A helical minibinder against a Panacea domain-containing protein

The binder covered a patch of the Panacea domain-containing protein from Eubacteriales where a largely hydrophobic helix face meets loops bearing a tryptophan and several charged side chains. All structures were computed, and changes in binding were judged by prediction rather than by experiment.

Target sequence: MSMTALQLAEYTIRRATEKDKTITNLKLQKTLYYVQGYSLRALNRSAFDETICHWQYGPVVPIVYFAYSTNGANPLSVNDSTDVPSLTTEEQTLYNKVIDKCLALSARSLVSKTHEEAPWTHTSDREPISIEEIRRFFCRANPLELE

Starting binder: MEKRKSIKKMLKKVIKLLIKFYKKIVKQGGSEDEEIFEILLKAAADMMESPDYSEEDMEDLIQFLKMLLKKQ

In silico complex, binder last:
Amino acid sequence: MSMTALQLAEYTIRRATEKDKTITNLKLQKTLYYVQGYSLRALNRSAFDETICHWQYGPVVPIVYFAYSTNGANPLSVNDSTDVPSLTTEEQTLYNKVIDKCLALSARSLVSKTHEEAPWTHTSDREPISIEEIRRFFCRANPLELE
Amino acid sequence: MEKRKSIKKMLKKVIKLLIKFYKKIVKQGGSEDEEIFEILLKAAADMMESPDYSEEDMEDLIQFLKMLLKKQ
Repeated sequence: MSMTALQLAEYTIRRATEKDKTITNLKLQKTLYYVQGYSLRALNRSAFDETICHWQYGPVVPIVYFAYSTNGANPLSVNDSTDVPSLTTEEQTLYNKVIDKCLALSARSLVSKTHEEAPWTHTSDREPISIEEIRRFFCRANPLELE
Repeated sequence: MEKRKSIKKMLKKVIKLLIKFYKKIVKQGGSEDEEIFEILLKAAADMMESPDYSEEDMEDLIQFLKMLLKKQ
């Protein structure tokens, strides 16, 4: 089953709540980017099809950003009305590993990491980061050092 | 001042692009695009009401709307 970026965002927020961690829109965006990258690396497919773009503070999924922009910098809350599809065991294991790692890092640290990574550095301001740039980088590098 | 005039001009651009996107949805249909439109309209409305939004926020929205319009 494939997810939309908004469904993955809700999954991520629910995971953060389950782990008793706060997550803001900024950290959510970096987390979605890393889930996408590791999905391409480990599963050879996208986690979601919506565009990731080069913004000032790192990679962003604009439709997700604007869906939560009314929250400003405040922690995000679970939305029980959002229908999130069941993940396969393989997807759940991978996504939870990536999400938990991103939750353990600060938003500033994640932004700094993305600024040093080819997908962001090779993409012009506000332009889409191509899926091939993301695949190429994550297949040759392990930026979150996940096993 | 000059920043507020620039933000007003950018917001007018956002509104024009939202109208174009709405017209595209009306012609083609699609529940995904309707949901996207509603999200972006709400974000734009919030920007109109909040003094905390920057020129960067407006430019990000403008460029995203342009991208959506090019996906034809």

The binder's second and third helices formed the interface. Its Ile39, Leu40, Ala43, Met47, Leu61 and Phe64 gathered around target Phe66, while its Glu56 and Asp60 made salt bridges to target Arg126. Below, residues belong to the binder unless marked as the target's. Each candidate was built on, and compared with, the best design so far.

The first candidate, E59V with L61I, came out far behind in the prediction. Val59 still touched target Arg126 and Ile61 target Phe66, but Ile39 lost target Phe66 and Met67 lost target Cys53. Both new side chains branch close to the backbone, which helices tolerate poorly, and this may have disturbed the packing.

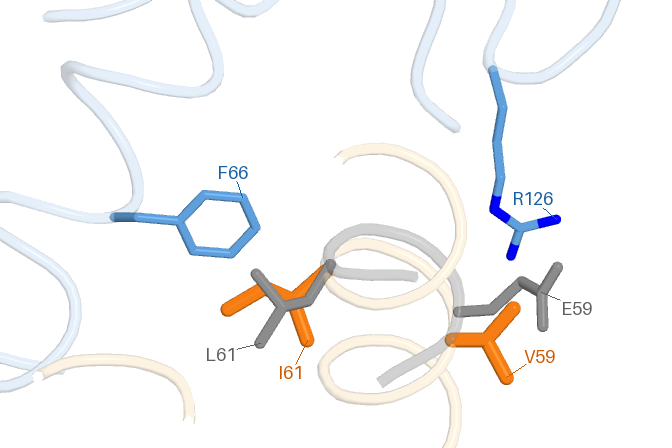
L61I and E59V are shown with target Phe66 and Arg126, with old side chains in gray, new ones in orange and target residues in blue. These views use one predicted model apiece and draw its polar contacts as dashes; the description keeps to bonds found in a majority of the models.

With E56V and E59D, the binder was predicted to bind more weakly. Valine gave up the salt bridge from position 56 to target Arg126, while Asp59 formed a new one. Moving the charge along the helix was apparently not an even exchange.

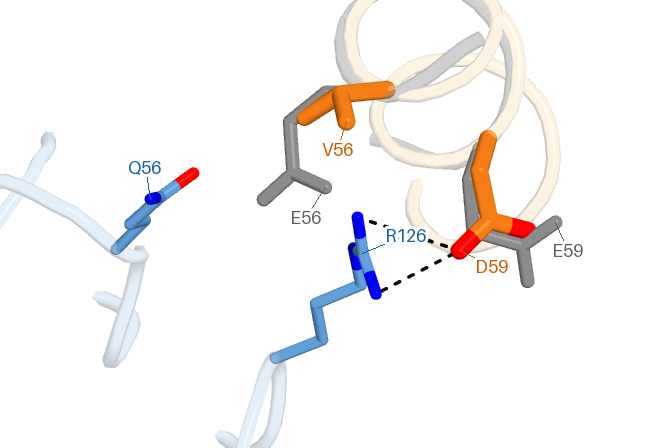
E59D and E56V are shown with target Gln56 and Arg126.

E59K and D60G left the prediction about level. Lys59 only grazed target Arg126, and glycine surrendered Asp60's salt bridge and its packing on target Trp55. New contacts may have compensated: Glu56 gained a backbone hydrogen bond with target Arg126, and Asp57 settled against target Tyr65.

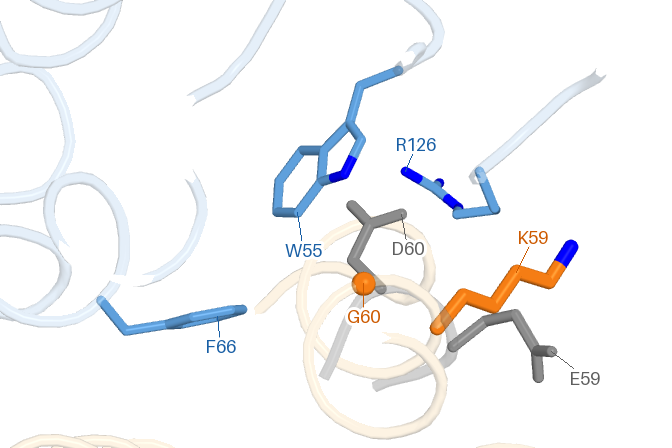
D60G and E59K are shown with target Trp55, Phe66 and Arg126.

K42R together with D60N improved the modelled interface. Asn60 kept the packing on target Trp55 and replaced the salt bridge to target Arg126 with a hydrogen bond, while Asp57 gained target Tyr65. Arg42 made no lasting contact, although the lysine had touched target Thr70. A neutral amide may suit a site between an aromatic ring and a charge, but neither change was tested alone. Both were carried forward.

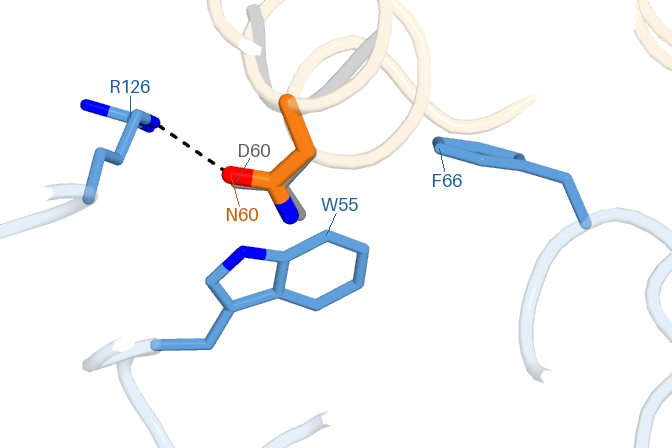
D60N is shown with target Trp55, Phe66 and Arg126.

The candidate with D57E and N60H was predicted to bind worse. Glu57 kept a hydrogen bond to target Tyr65 but no longer packed against it. His60 touched target Trp55 and Arg126 without asparagine's hydrogen bond, suggesting that the shorter side chains fitted better.

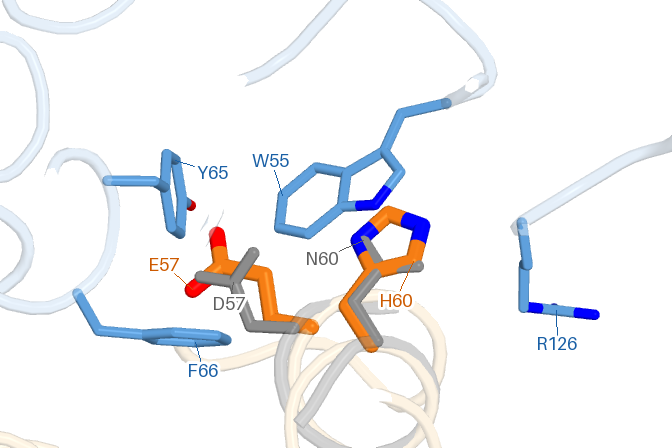
N60H and D57E are shown with target Trp55, Tyr65, Phe66 and Arg126.

After L40F, A43F and E56D, the modelled interface deteriorated sharply. Both phenylalanines met target Phe66, and Phe43 reached target Ser69, but Ile39, Asp46 and Met47 each lost a contact, as though the rings had propped the helix away. The shorter Asp56 also failed to keep the salt bridge to target Arg126.

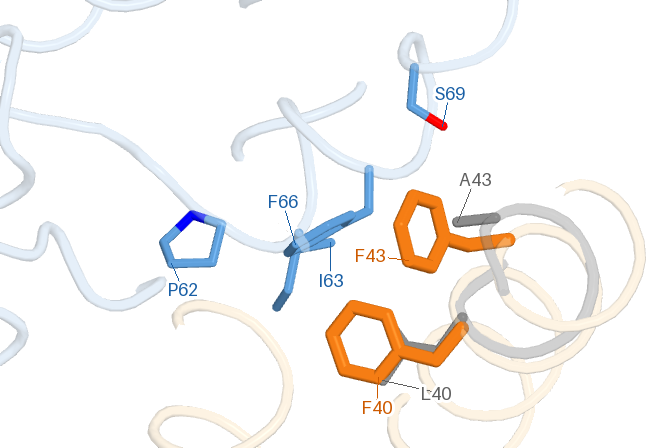
A43F and L40F are shown with target Pro62, Ile63, Phe66 and Ser69.

D46L and L61D put the next candidate far behind in the prediction. Asp46 had rested on target Thr70 and Leu61 on target Phe66, but the variant could not be placed reliably, so its contacts are unknown. Putting a charge into the hydrophobic cluster is a plausible cause.

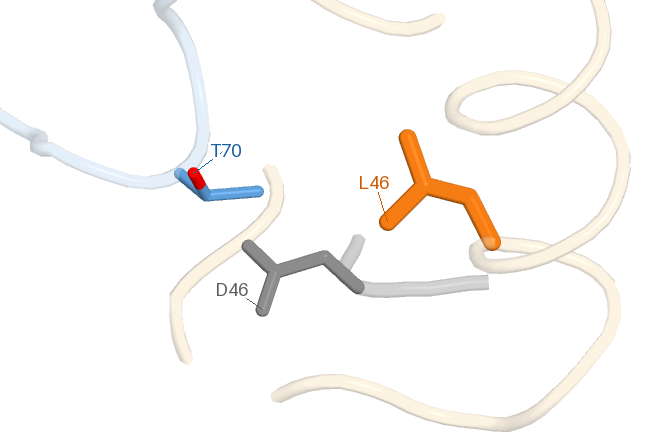
D46L is shown near target Thr70, with the variant laid onto the earlier design's pose.

Combining E56I, F64M and M67W gave much weaker predicted binding. Met64 retained phenylalanine's partners, target Pro62, Ile63 and Phe66, and Trp67 added contacts with target Arg126 and Glu127. That broader reach evidently did not offset the costs, which may have included the salt bridge at 56 and the ring at 64.

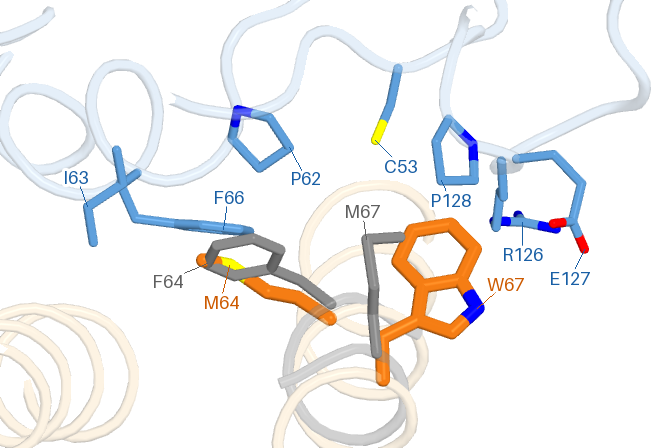
M67W and F64M are shown with target Cys53, Pro62, Ile63, Phe66 and the Arg126 to Pro128 loop.

Q63Y with F64W came out behind in the prediction. Tyr63 added a hydrogen bond to target Glu127, and Trp64 covered the same target residues as phenylalanine. However, Glu59 lost target Arg126 and Met67 lost target Cys53, so the extra bulk may have displaced its neighbors.

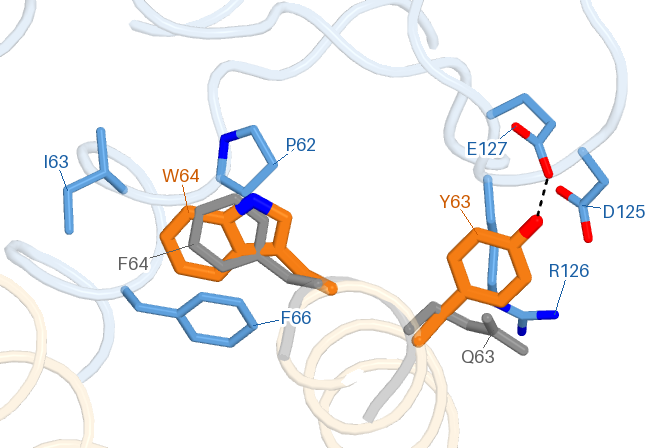
F64W and Q63Y are shown with target Pro62, Ile63, Phe66, Arg126 and Glu127.

A candidate carrying L40I and E56S was predicted to bind more weakly. Ile40 did not hold leucine's contact with target Phe66, and the short, neutral Ser56 only brushed target Arg126. Either loss could account for the result.

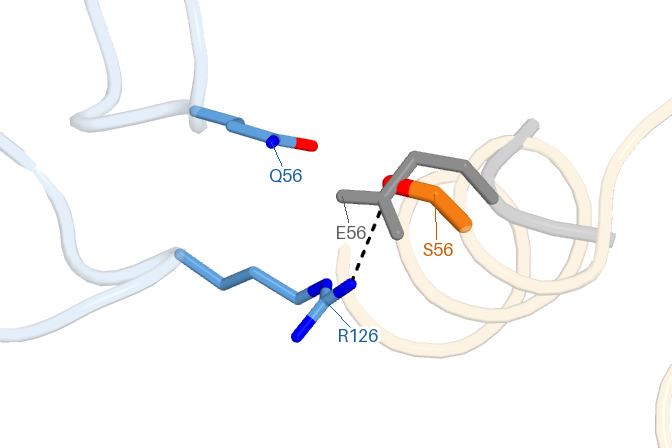
E56S is shown with target Gln56 and Arg126.

With I25L, M47S and E59K, the modelled interface deteriorated greatly. Position 25 stayed clear of the target, and serine lost Met47's contact with target Phe66. Lys59 lay against the like-charged target Arg126, but it had appeared in a level candidate earlier, so suspicion fell more on the other changes.

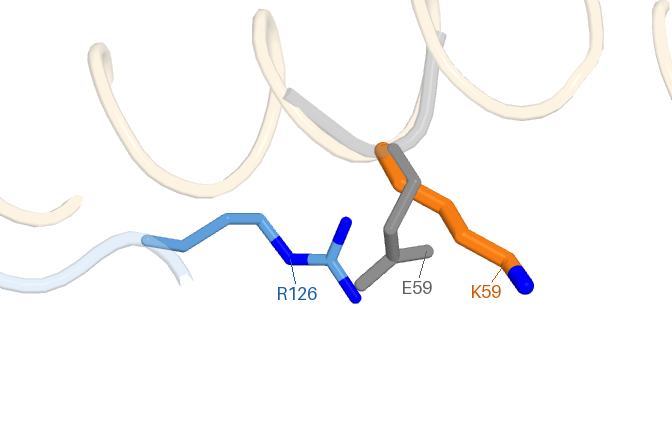
E59K is shown with target Arg126.

G30K, E59L and L68V brought the binder out ahead in the prediction. Positions 30 and 68 made no lasting target contact before or after, and Leu59 merely skimmed target Arg126, where glutamate had packed. Elsewhere, Leu40 gained target Ile63 and Asn60 packed against target Arg126, while Met47 lost target Phe66 and Asp57 lost target Tyr65. These contacts did not clearly explain the gain. All three changes were kept.

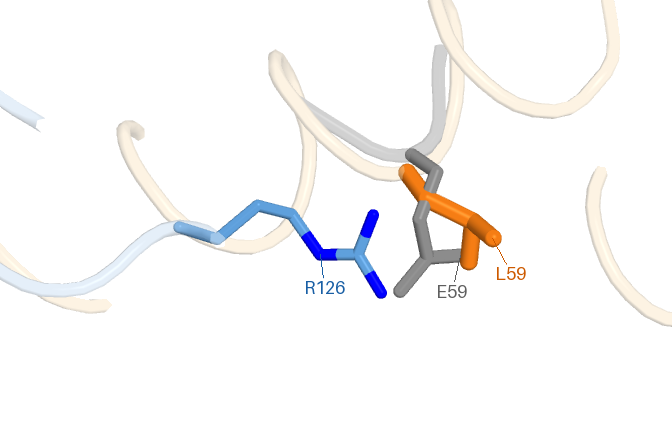
E59L is shown with target Arg126.

The candidate with E56F, L59N and F64V was predicted to bind far worse. Phe56 traded the salt bridge to target Arg126 for packing on target Trp55, the smaller Val64 no longer reached target Ile63, and Asn59 stayed marginal. These losses probably outweighed the contacts regained by Met47, Asp57 and Met67.

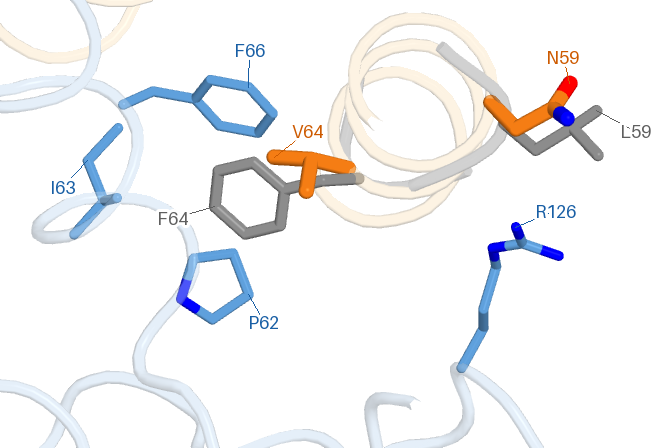
F64V and L59N are shown with target Pro62, Ile63, Phe66 and Arg126.

K3E, F21T and E35F made little difference to predicted binding and were not kept. Positions 3 and 21 stayed off the target. Phe35 packed on target Leu6, which glutamate had hardly reached, but this peripheral contact brought no evident net benefit.

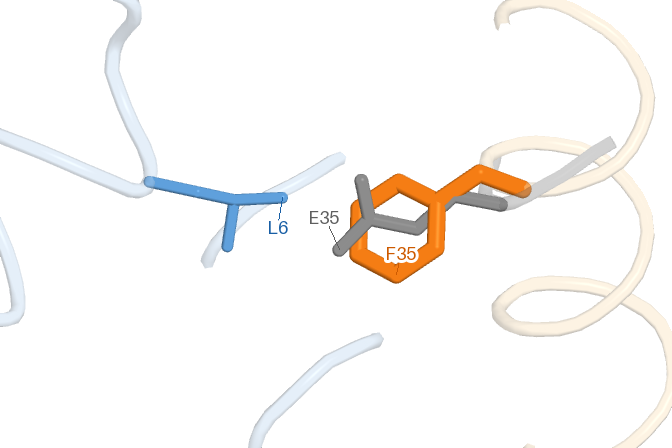
E35F is shown with target Leu6.

For M58V and F64Y, the prediction was essentially unchanged, and the best design so far stood. Position 58 remained out of contact, while Tyr64 kept target Pro62, Ile63 and Phe66. The site appeared to accept a ring of similar size bearing a hydroxyl.

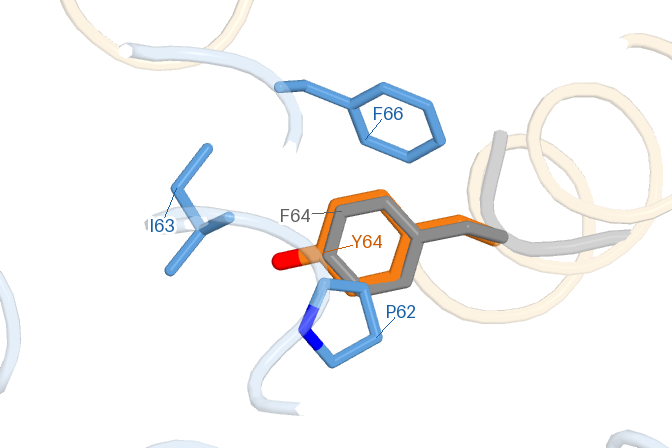
F64Y is shown with target Pro62, Ile63 and Phe66.

I39V, A43Y and F64H together were predicted to bind much more weakly, and no dependable binding position emerged. All three original residues had packed on the target helix. Valine could have reduced contact with target Ile63 and Ala67, tyrosine could have crowded target Phe66, and histidine made position 64 more polar.

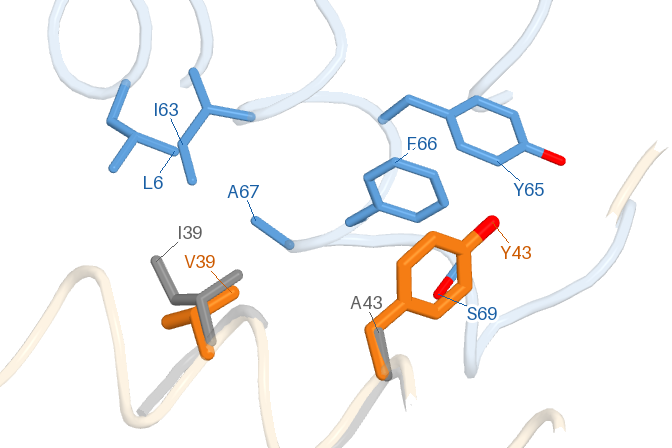
I39V and A43Y are shown near target Ile63, Phe66, Ala67 and Ser69, with the variant laid onto the earlier design's pose.

The best design overall carried G30K, K42R, E59L, D60N and L68V, and was predicted to bind far better than the start. In its confidently modelled interface, Arg42 made a hydrogen bond to the backbone of target Ala67.

Final binder: MEKRKSIKKMLKKVIKLLIKFYKKIVKQGKSEDEEIFEILLRAAADMMESPDYSEEDMLNLIQFLKMVLKKQ

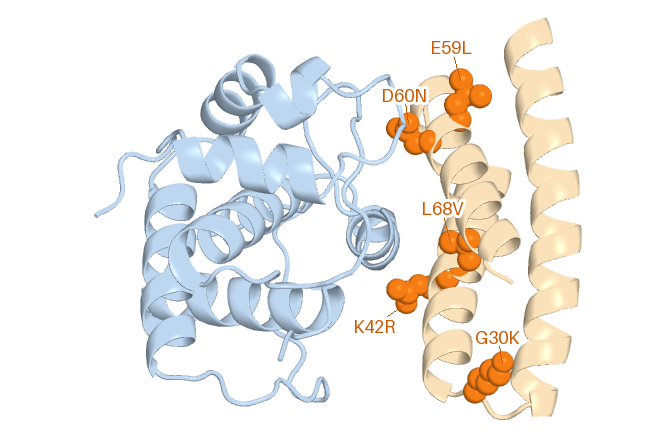
The final complex is shown with the target in pale blue, the binder in pale orange and side chains that differ from the start as orange spheres.

Because changes came in groups, lessons about single positions remain inferences. Against target Pro62, Ile63 and Phe66, the predictions favor a closely fitted hydrophobic surface: isoleucine at binder positions 36 and 39, leucine at 40 and 61, a small alanine at 43, and phenylalanine or tyrosine at 64. Beside target Trp55 and Arg126, they favor a neutral asparagine at 60 and a glutamate at 56, every replacement of which lost the salt bridge and belonged to a candidate that fell behind. Gln63 and Met67 completed the contact with this loop, and Asp46 covered target Thr70. The predictions argue against bulky rings at 40 and 43, a charge or early branching at 61, and enlarging side chains merely to touch more of the target.